# Fitting a minibinder to a BetI-type repressor domain

A surface that mixes greasy and charged side chains poses a chemical problem. Nonpolar groups gain from being covered, whereas charged groups must give up water to meet a partner. Our target, a BetI-type transcriptional repressor C-terminal domain-containing protein from Paraburkholderia, presents both kinds on its helices.

Target sequence: MQLTLLYAQCYRDDNNYIIWAEARLHAMRDAKFRQHVNALCLQKRDMIAYFIEQLCERLNIQLPGPFADHALAVIALLDGILYFNMTMPNDLSNASAEAILSNVLTKMFCNAPVLTET

Starting minibinder, 91 residues: MLLDTAKILIALYKKVVGLPSEEFLEDIAKSKSIKEIDEVFQKYADEFPEEIKDIQEILVKVLNKMDRDNKYILEEDEKGKLKIKIIKKEN

Predicted starting complex, target first:
């Protein structure tokens, strides 16, 4: 709930998610426009990557591969979940969206303990 | 944008660590500046002292690495509470 809502707020206050989605689609077709879109995305990626590095150091967690790749995975997950939450709200509730995010992020940052399933 | 990304980082911390609380994240979401985010940290520091300290230390490191216009310093006040001081860079 909170992470999905907070991510949506970032697009609602300054930039509409739809406007950003349209800009990314346009960037696929226009290399000069792509450079501007990529610069903004890479800044976000690098900030998240550095945070993940600091968090892993404090929690004594080792992640396989570069922190930049994990940062892109987080961005892709948030963007994808927000997209589905907006386009199929009857098939993906806010509660389900948060549950998916929590499950994936928990597995990304923690070696899974033995889980008890029913 | 640094502010919006900072909020996402704080929310990621809560998702991974499980603390402070959902109410903390709601207050973070309403914040309009890094200074307002630190005011929220002060509100929750007595209840979640270790988590707030962790978040403040990580956030200051991230902001100092990413912000070209400001320097961020984590200072202890006369009561022993950590506060984020923001200093505009000369360039």

The binder's first helix lies against the target's Met47, Phe51, Leu55 and Leu105. Its second touches the target near Leu6, and its fourth runs from Asp46 to Arg58 of the target. Every mutant is built on the template, meaning the best design so far, and mutation names always refer to the binder. All structures and effects described here are computed, not measured.

## D4N + E57M

It would seem that D4N + E57M leaves predicted affinity where it was. In helix 1, Asn4 keeps the aspartate's contact with target Cys10 and adds hydrogen bonds to that residue's backbone and to target Asp14. In helix 4, Met57 gives up the glutamate's salt bridge to target Arg58. Gain and loss may cancel, or both may be small. The starting design remains the template.

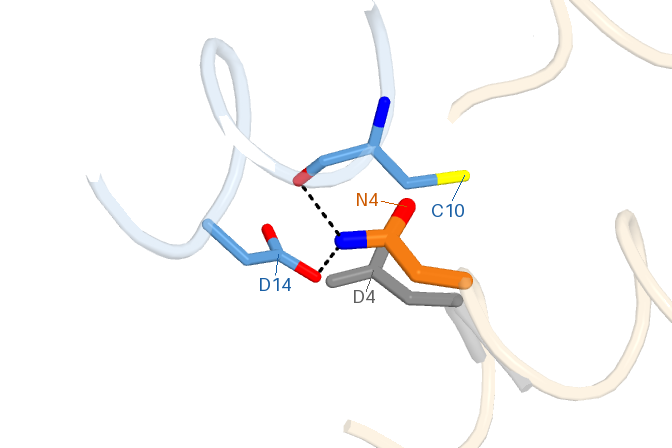
D4N beside target Cys10 and Asp14, with the old side chain gray, the new one orange and target residues blue. Here and below, any dashes link polar atoms that lie close in one sampled model; a bond that most other predictions lack is treated as absent in the text.

## Y13F + M66F

With Y13F + M66F, computed binding comes out stronger than for the template. Tyr13 in helix 1 touches target Leu55, while phenylalanine, lacking the hydroxyl, also reaches Phe51. In helix 4, Phe66 keeps the methionine's contacts with target Asp46 and Met47 and adds Tyr50. Both rings plausibly cover more nonpolar surface, though their contributions cannot be separated. This mutant becomes the template.

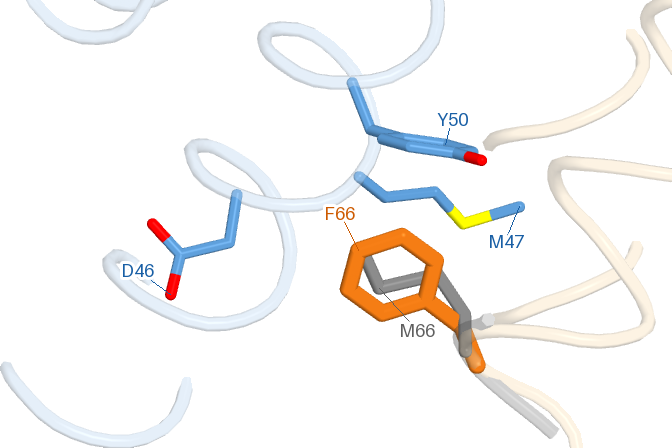
M66F with target Asp46, Met47 and Tyr50.

## K15V + D54L

If K15V + D54L goes ahead, the template is expected to be outperformed. In helix 1, Val15 sacrifices the lysine's salt bridge to target Glu98 and hydrogen bond to Ser102, but keeps Leu3 and gains Leu105. In helix 4, Leu54 rests against target Arg58 without the aspartate's salt bridge. Binder Ile55 also comes to meet target Phe51.

Exposed salt bridges often barely repay the cost of displacing water, so nonpolar packing may be the better bargain at one or both positions. Both mutations join the template.

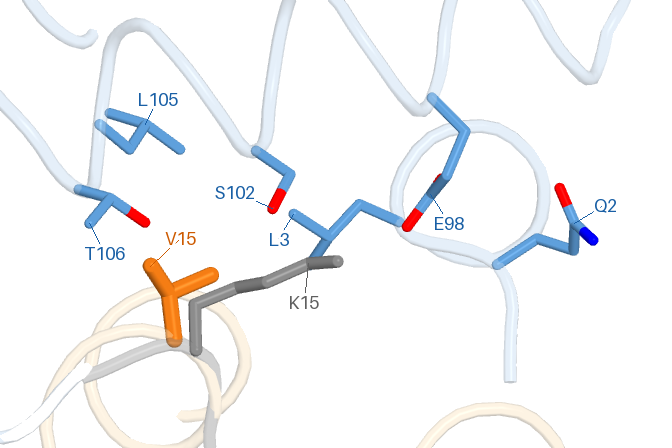
K15V with target Leu3, Glu98, Ser102 and Leu105.

## E26P + A29G

The E26P + A29G mutant is predicted to be just as able to bind as the template. Both positions lie in helix 2. Pro26 meets target Gln2, where glutamate has no steady partner, while Gly29 nearly loses the alanine's contacts with target Leu6 and Gln9. Proline and glycine often weaken helices, yet no net penalty appears. Neither is kept.

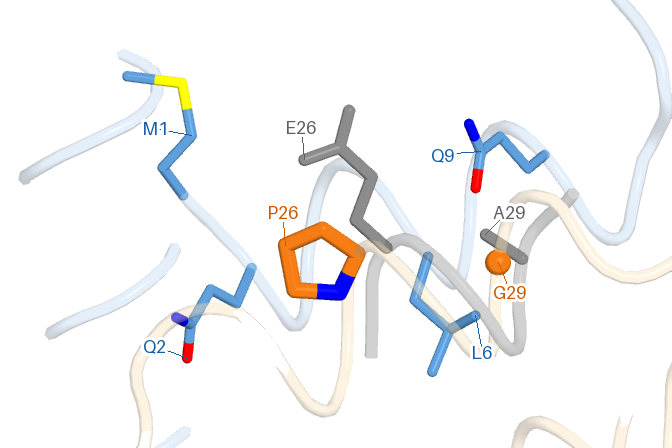
E26P + A29G near target Gln2, Leu6 and Gln9.

## L9A + S31A

Modelled affinity seems unchanged by L9A + S31A, so the template stands. Leu9 in helix 1 touches target Ile48 and Phe51, and alanine retains only Phe51. Loop position 31 has no lasting target contact in either form. The leucine's full reach is apparently dispensable.

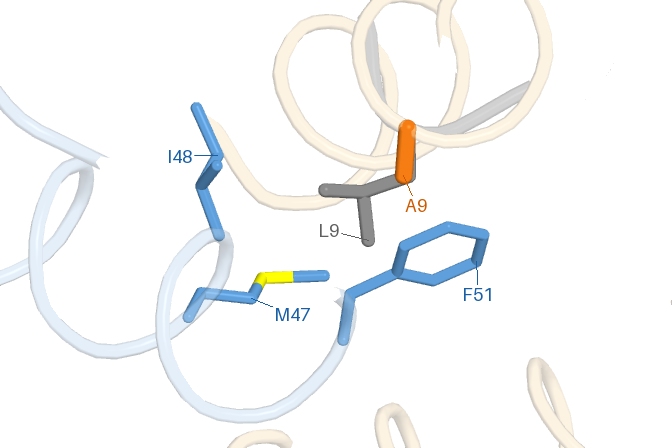
L9A with target Met47, Ile48 and Phe51.

## L9V + K61F

With L9V + K61F, predicted binding comes out about equal to the template's. Val9 preserves contact with target Ile48 and Phe51. In helix 4, Phe61 lies against target Tyr50 and Gln54, which the lysine only grazes. Added contact need not mean added benefit, and the pair is set aside.

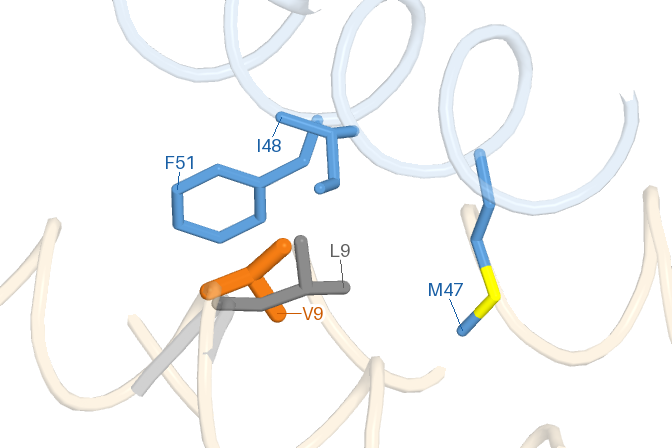
L9V with target Met47, Ile48 and Phe51.

## L9R + E26W

If L9R + E26W goes ahead, the template is expected to be the better binder. Arg9 keeps target Phe51 but loses Ile48, while Trp26 finds a new contact with target Leu5. Since alanine also loses Ile48 without evident cost, a likelier explanation is the arginine's charge in nonpolar surroundings. The bulky tryptophan could share the blame. Both are discarded.

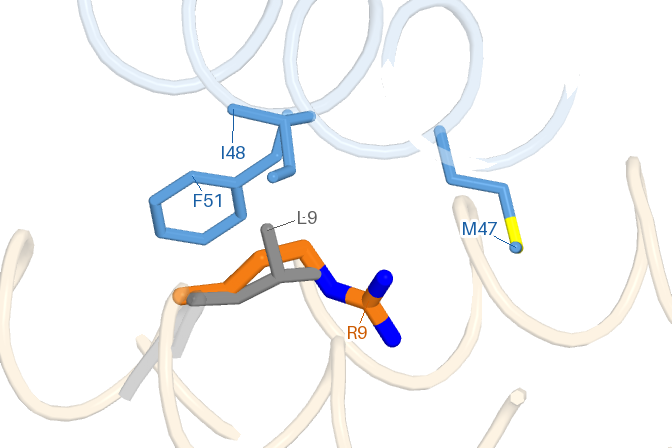
L9R with target Met47, Ile48 and Phe51.

## A29L + L54E

The A29L + L54E mutant is predicted to be less able to bind and is dropped. Leu29 loses the alanine's contacts with target Leu6 and Gln9. Glu54 still touches target Arg58 but forms no salt bridge, and binder Phe13 parts from target Phe51. Gly29 also gives up most of its contact without evident harm, which casts some suspicion on the charge restored at 54. A poor fit of Leu29 remains possible.

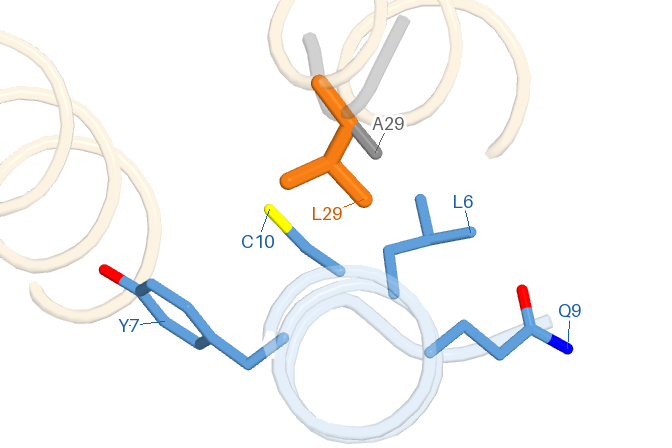
A29L with target Leu6, Tyr7, Gln9 and Cys10.

## K7N + I55T

It would seem that K7N + I55T leaves predicted affinity far lower. In helix 1, Asn7 touches target Leu6 instead of the lysine's partner, Cys10. In helix 4, the smaller, more polar Thr55 loses the isoleucine's contact with target Phe51.

The binder shifts on the target, pulling its Phe13 from Phe51 and its Val15 from Leu3. Disrupted packing around Phe51 is a plausible cause, although either mutation could trigger the movement. The template keeps Lys7 and Ile55.

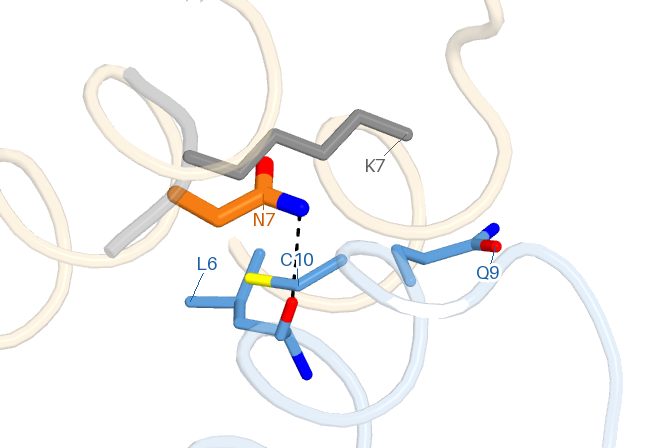
K7N with target Leu6, Gln9 and Cys10.

## L25I + L63H

With L25I + L63H, computed binding comes out level with the template's. In helix 2, Ile25 keeps target Leu6 and trades Leu3 for Gln2. In helix 4, His63 only brushes target Met47, as the leucine does, which may explain why a polar ring is tolerated. The template is unchanged.

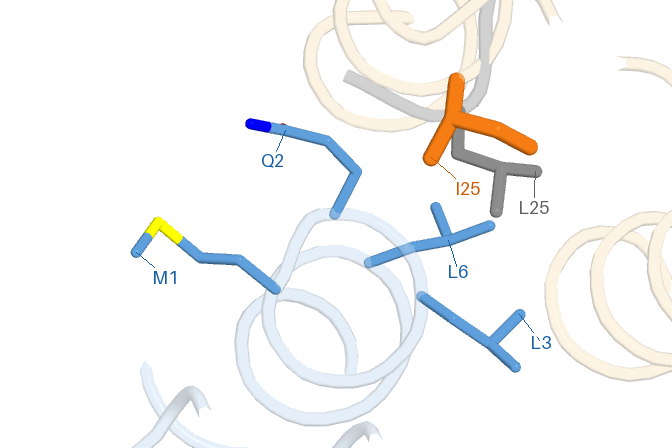
L25I with target Gln2, Leu3 and Leu6.

## E23M + A29E

If E23M + A29E goes ahead, the template is expected to be matched. Position 23 in helix 2 has no steady target partner before or after. Glu29 preserves the alanine's contacts with target Leu6 and Gln9, so this position does not seem to demand a small side chain. Binder Leu25 loses target Leu3 and Leu6 at no apparent cost. Neither mutation is adopted.

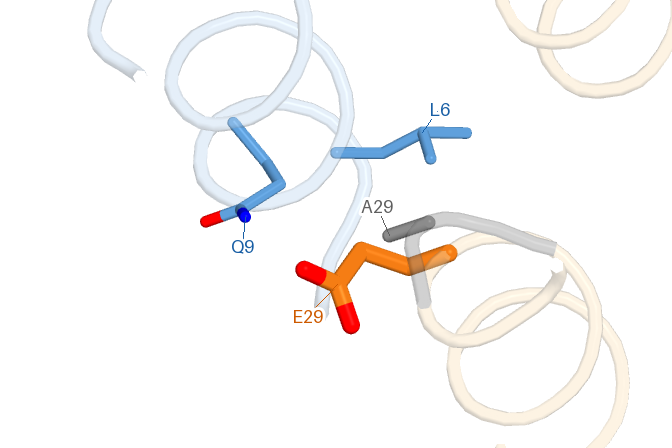
A29E with target Leu6 and Gln9.

## L12F + F13G

The L12F + F13G mutant is predicted to bind less well than the template. In helix 1, Phe12 keeps the leucine's contacts with target Phe51, Leu105 and Phe109 and adds Ile52, Leu55 and Val74. Gly13, however, loses target Leu55 and scarcely reaches Phe51. The binder's Val15 and Ile55 lose their contacts too.

Removing the ring at 13 may leave a gap and loosen the helix, or the larger residue at 12 may push its neighbors away. The pair is rejected.

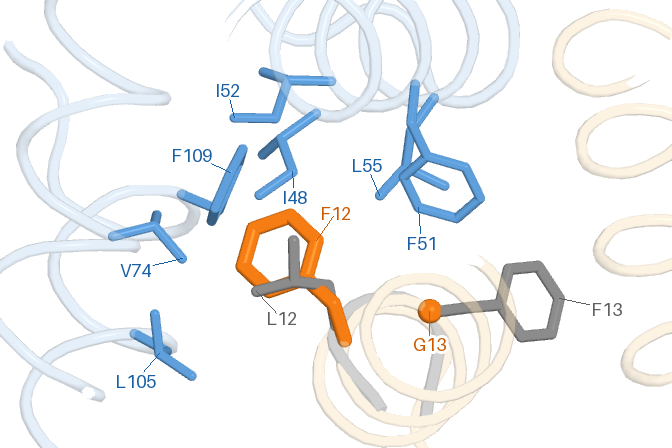
L12F + F13G among target Phe51, Ile52, Leu55, Val74, Leu105 and Phe109.

## D4G + D69E

Predicted affinity appears to stay where it was after D4G + D69E. In the current template, Asp4 hydrogen bonds to target Asn16 but sits near the like charge of target Asp14. Glycine removes both interactions, perhaps an even exchange, and binder Lys7 gains a salt bridge to target Asp13. Loop position 69 stays clear of the target. The template stands.

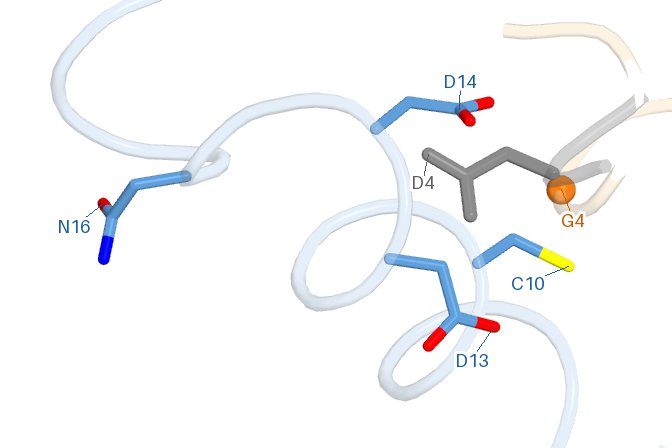
D4G with target Cys10, Asp13, Asp14 and Asn16.

## D4F + S21V

With D4F + S21V, modelled binding again comes out about equal to the template's. Phe4 replaces the aspartate's polar interactions with packing against target Tyr7, Cys10 and Tyr11, while loop position 21 remains without a steady partner. Asparagine, glycine and phenylalanine have now all appeared at 4 without net effect, suggesting a permissive position. Neither mutation is retained.

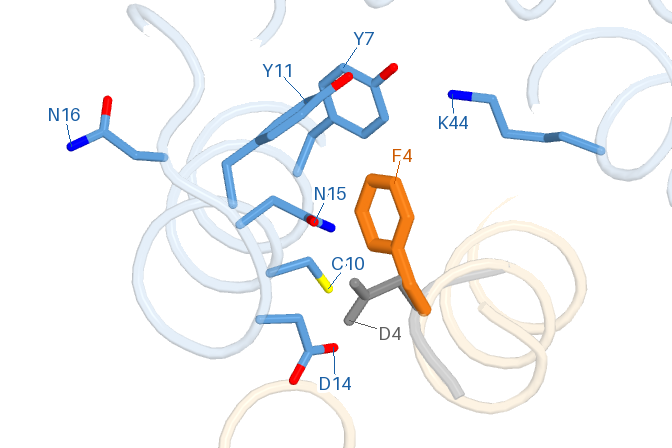
D4F with target Tyr7, Cys10, Tyr11, Asp14 and Asn16.

## L25I + E26M

If L25I + E26M goes ahead, predicted binding will simply match that of the template, which stays. Ile25 again exchanges target Leu3 for Gln2 while holding Leu6. Met26, like the glutamate, makes no lasting contact. The repeated result suggests that leucine and isoleucine are interchangeable at 25.

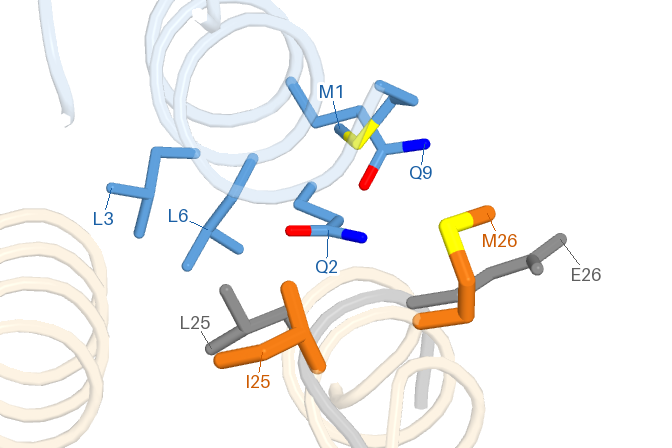
L25I + E26M near target Gln2, Leu3, Leu6 and Gln9.

## E26G + L54M

The E26G + L54M mutant is predicted to be just as able to bind, and is not carried forward. Gly26 makes no steady target contact. Met54 keeps the leucine's contact with target Arg58 and extends to Leu59. Together with the aspartate and glutamate results, this is consistent with a preference for a nonpolar side chain at 54.

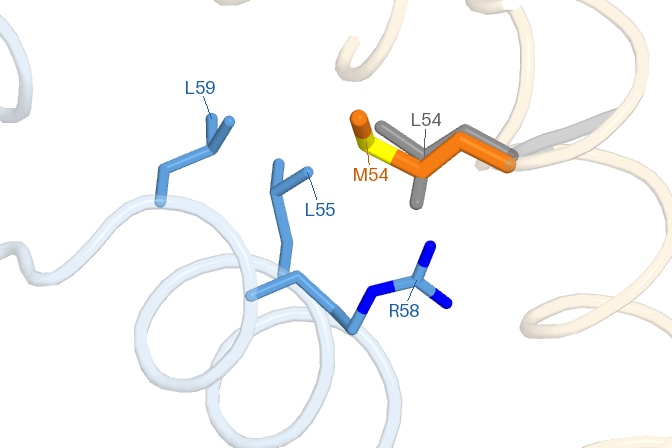
L54M with target Leu55, Arg58 and Leu59.

## V17I + E23V

It would seem that V17I + E23V leaves computed affinity unaltered. Val17 in helix 1 only skims target Leu55 and Leu59, and the longer isoleucine settles against Leu59. Position 23 still has no steady partner. The extra packing may be too small to matter, and the template is retained.

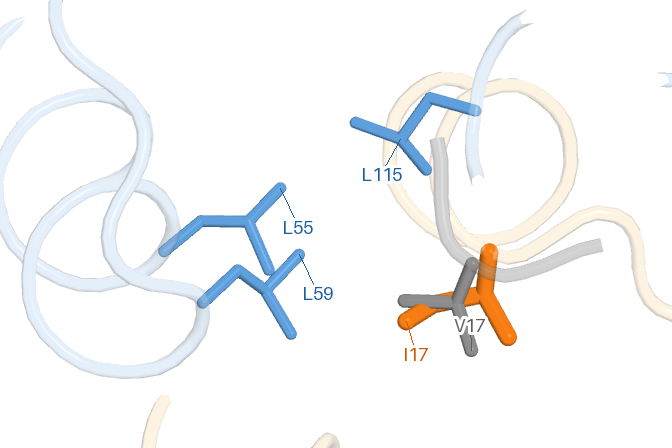
V17I with target Leu55, Leu59 and Leu115.

## The resulting design

The best design carries Y13F + K15V + D54L + M66F. It is predicted to bind better than the starting design, and its interface is modelled with confidence.

Final sequence: MLLDTAKILIALFKVVVGLPSEEFLEDIAKSKSIKEIDEVFQKYADEFPEEIKLIQEILVKVLNKFDRDNKYILEEDEKGKLKIKIIKKEN

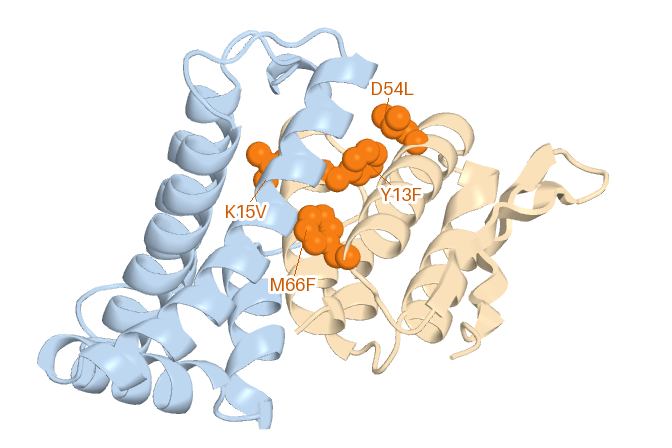
The final complex, with the target pale blue, the binder pale orange and side chains that differ from the start as orange spheres.

## What this target wants

The predictions favor close nonpolar packing around target Phe51 and its neighbors Leu55, Leu105 and Phe109. Binder Leu9, Leu12, Phe13, Val15 and Val16 supply this from helix 1, and Ile55, Ile58 and Val62 from helix 4. They also favor an aromatic ring at binder position 66, against target Met47 and Tyr50, and leucine or methionine at 54, beside target Arg58. Binder position 9 accepts alanine, valine or leucine, while position 4 and much of helix 2 tolerate considerable variation.

The mutants with weaker predicted binding counsel against arginine at binder position 9, glutamate at 54, glycine at 13 and, in the most damaging pair, threonine at 55 with asparagine at 7. Each mutation was tested with a partner, so Trp26, Leu29 and Phe12 also remain suspect. Overall, the predictions favor keeping the cluster around target Phe51 filled and uncharged over adding contacts at its margins.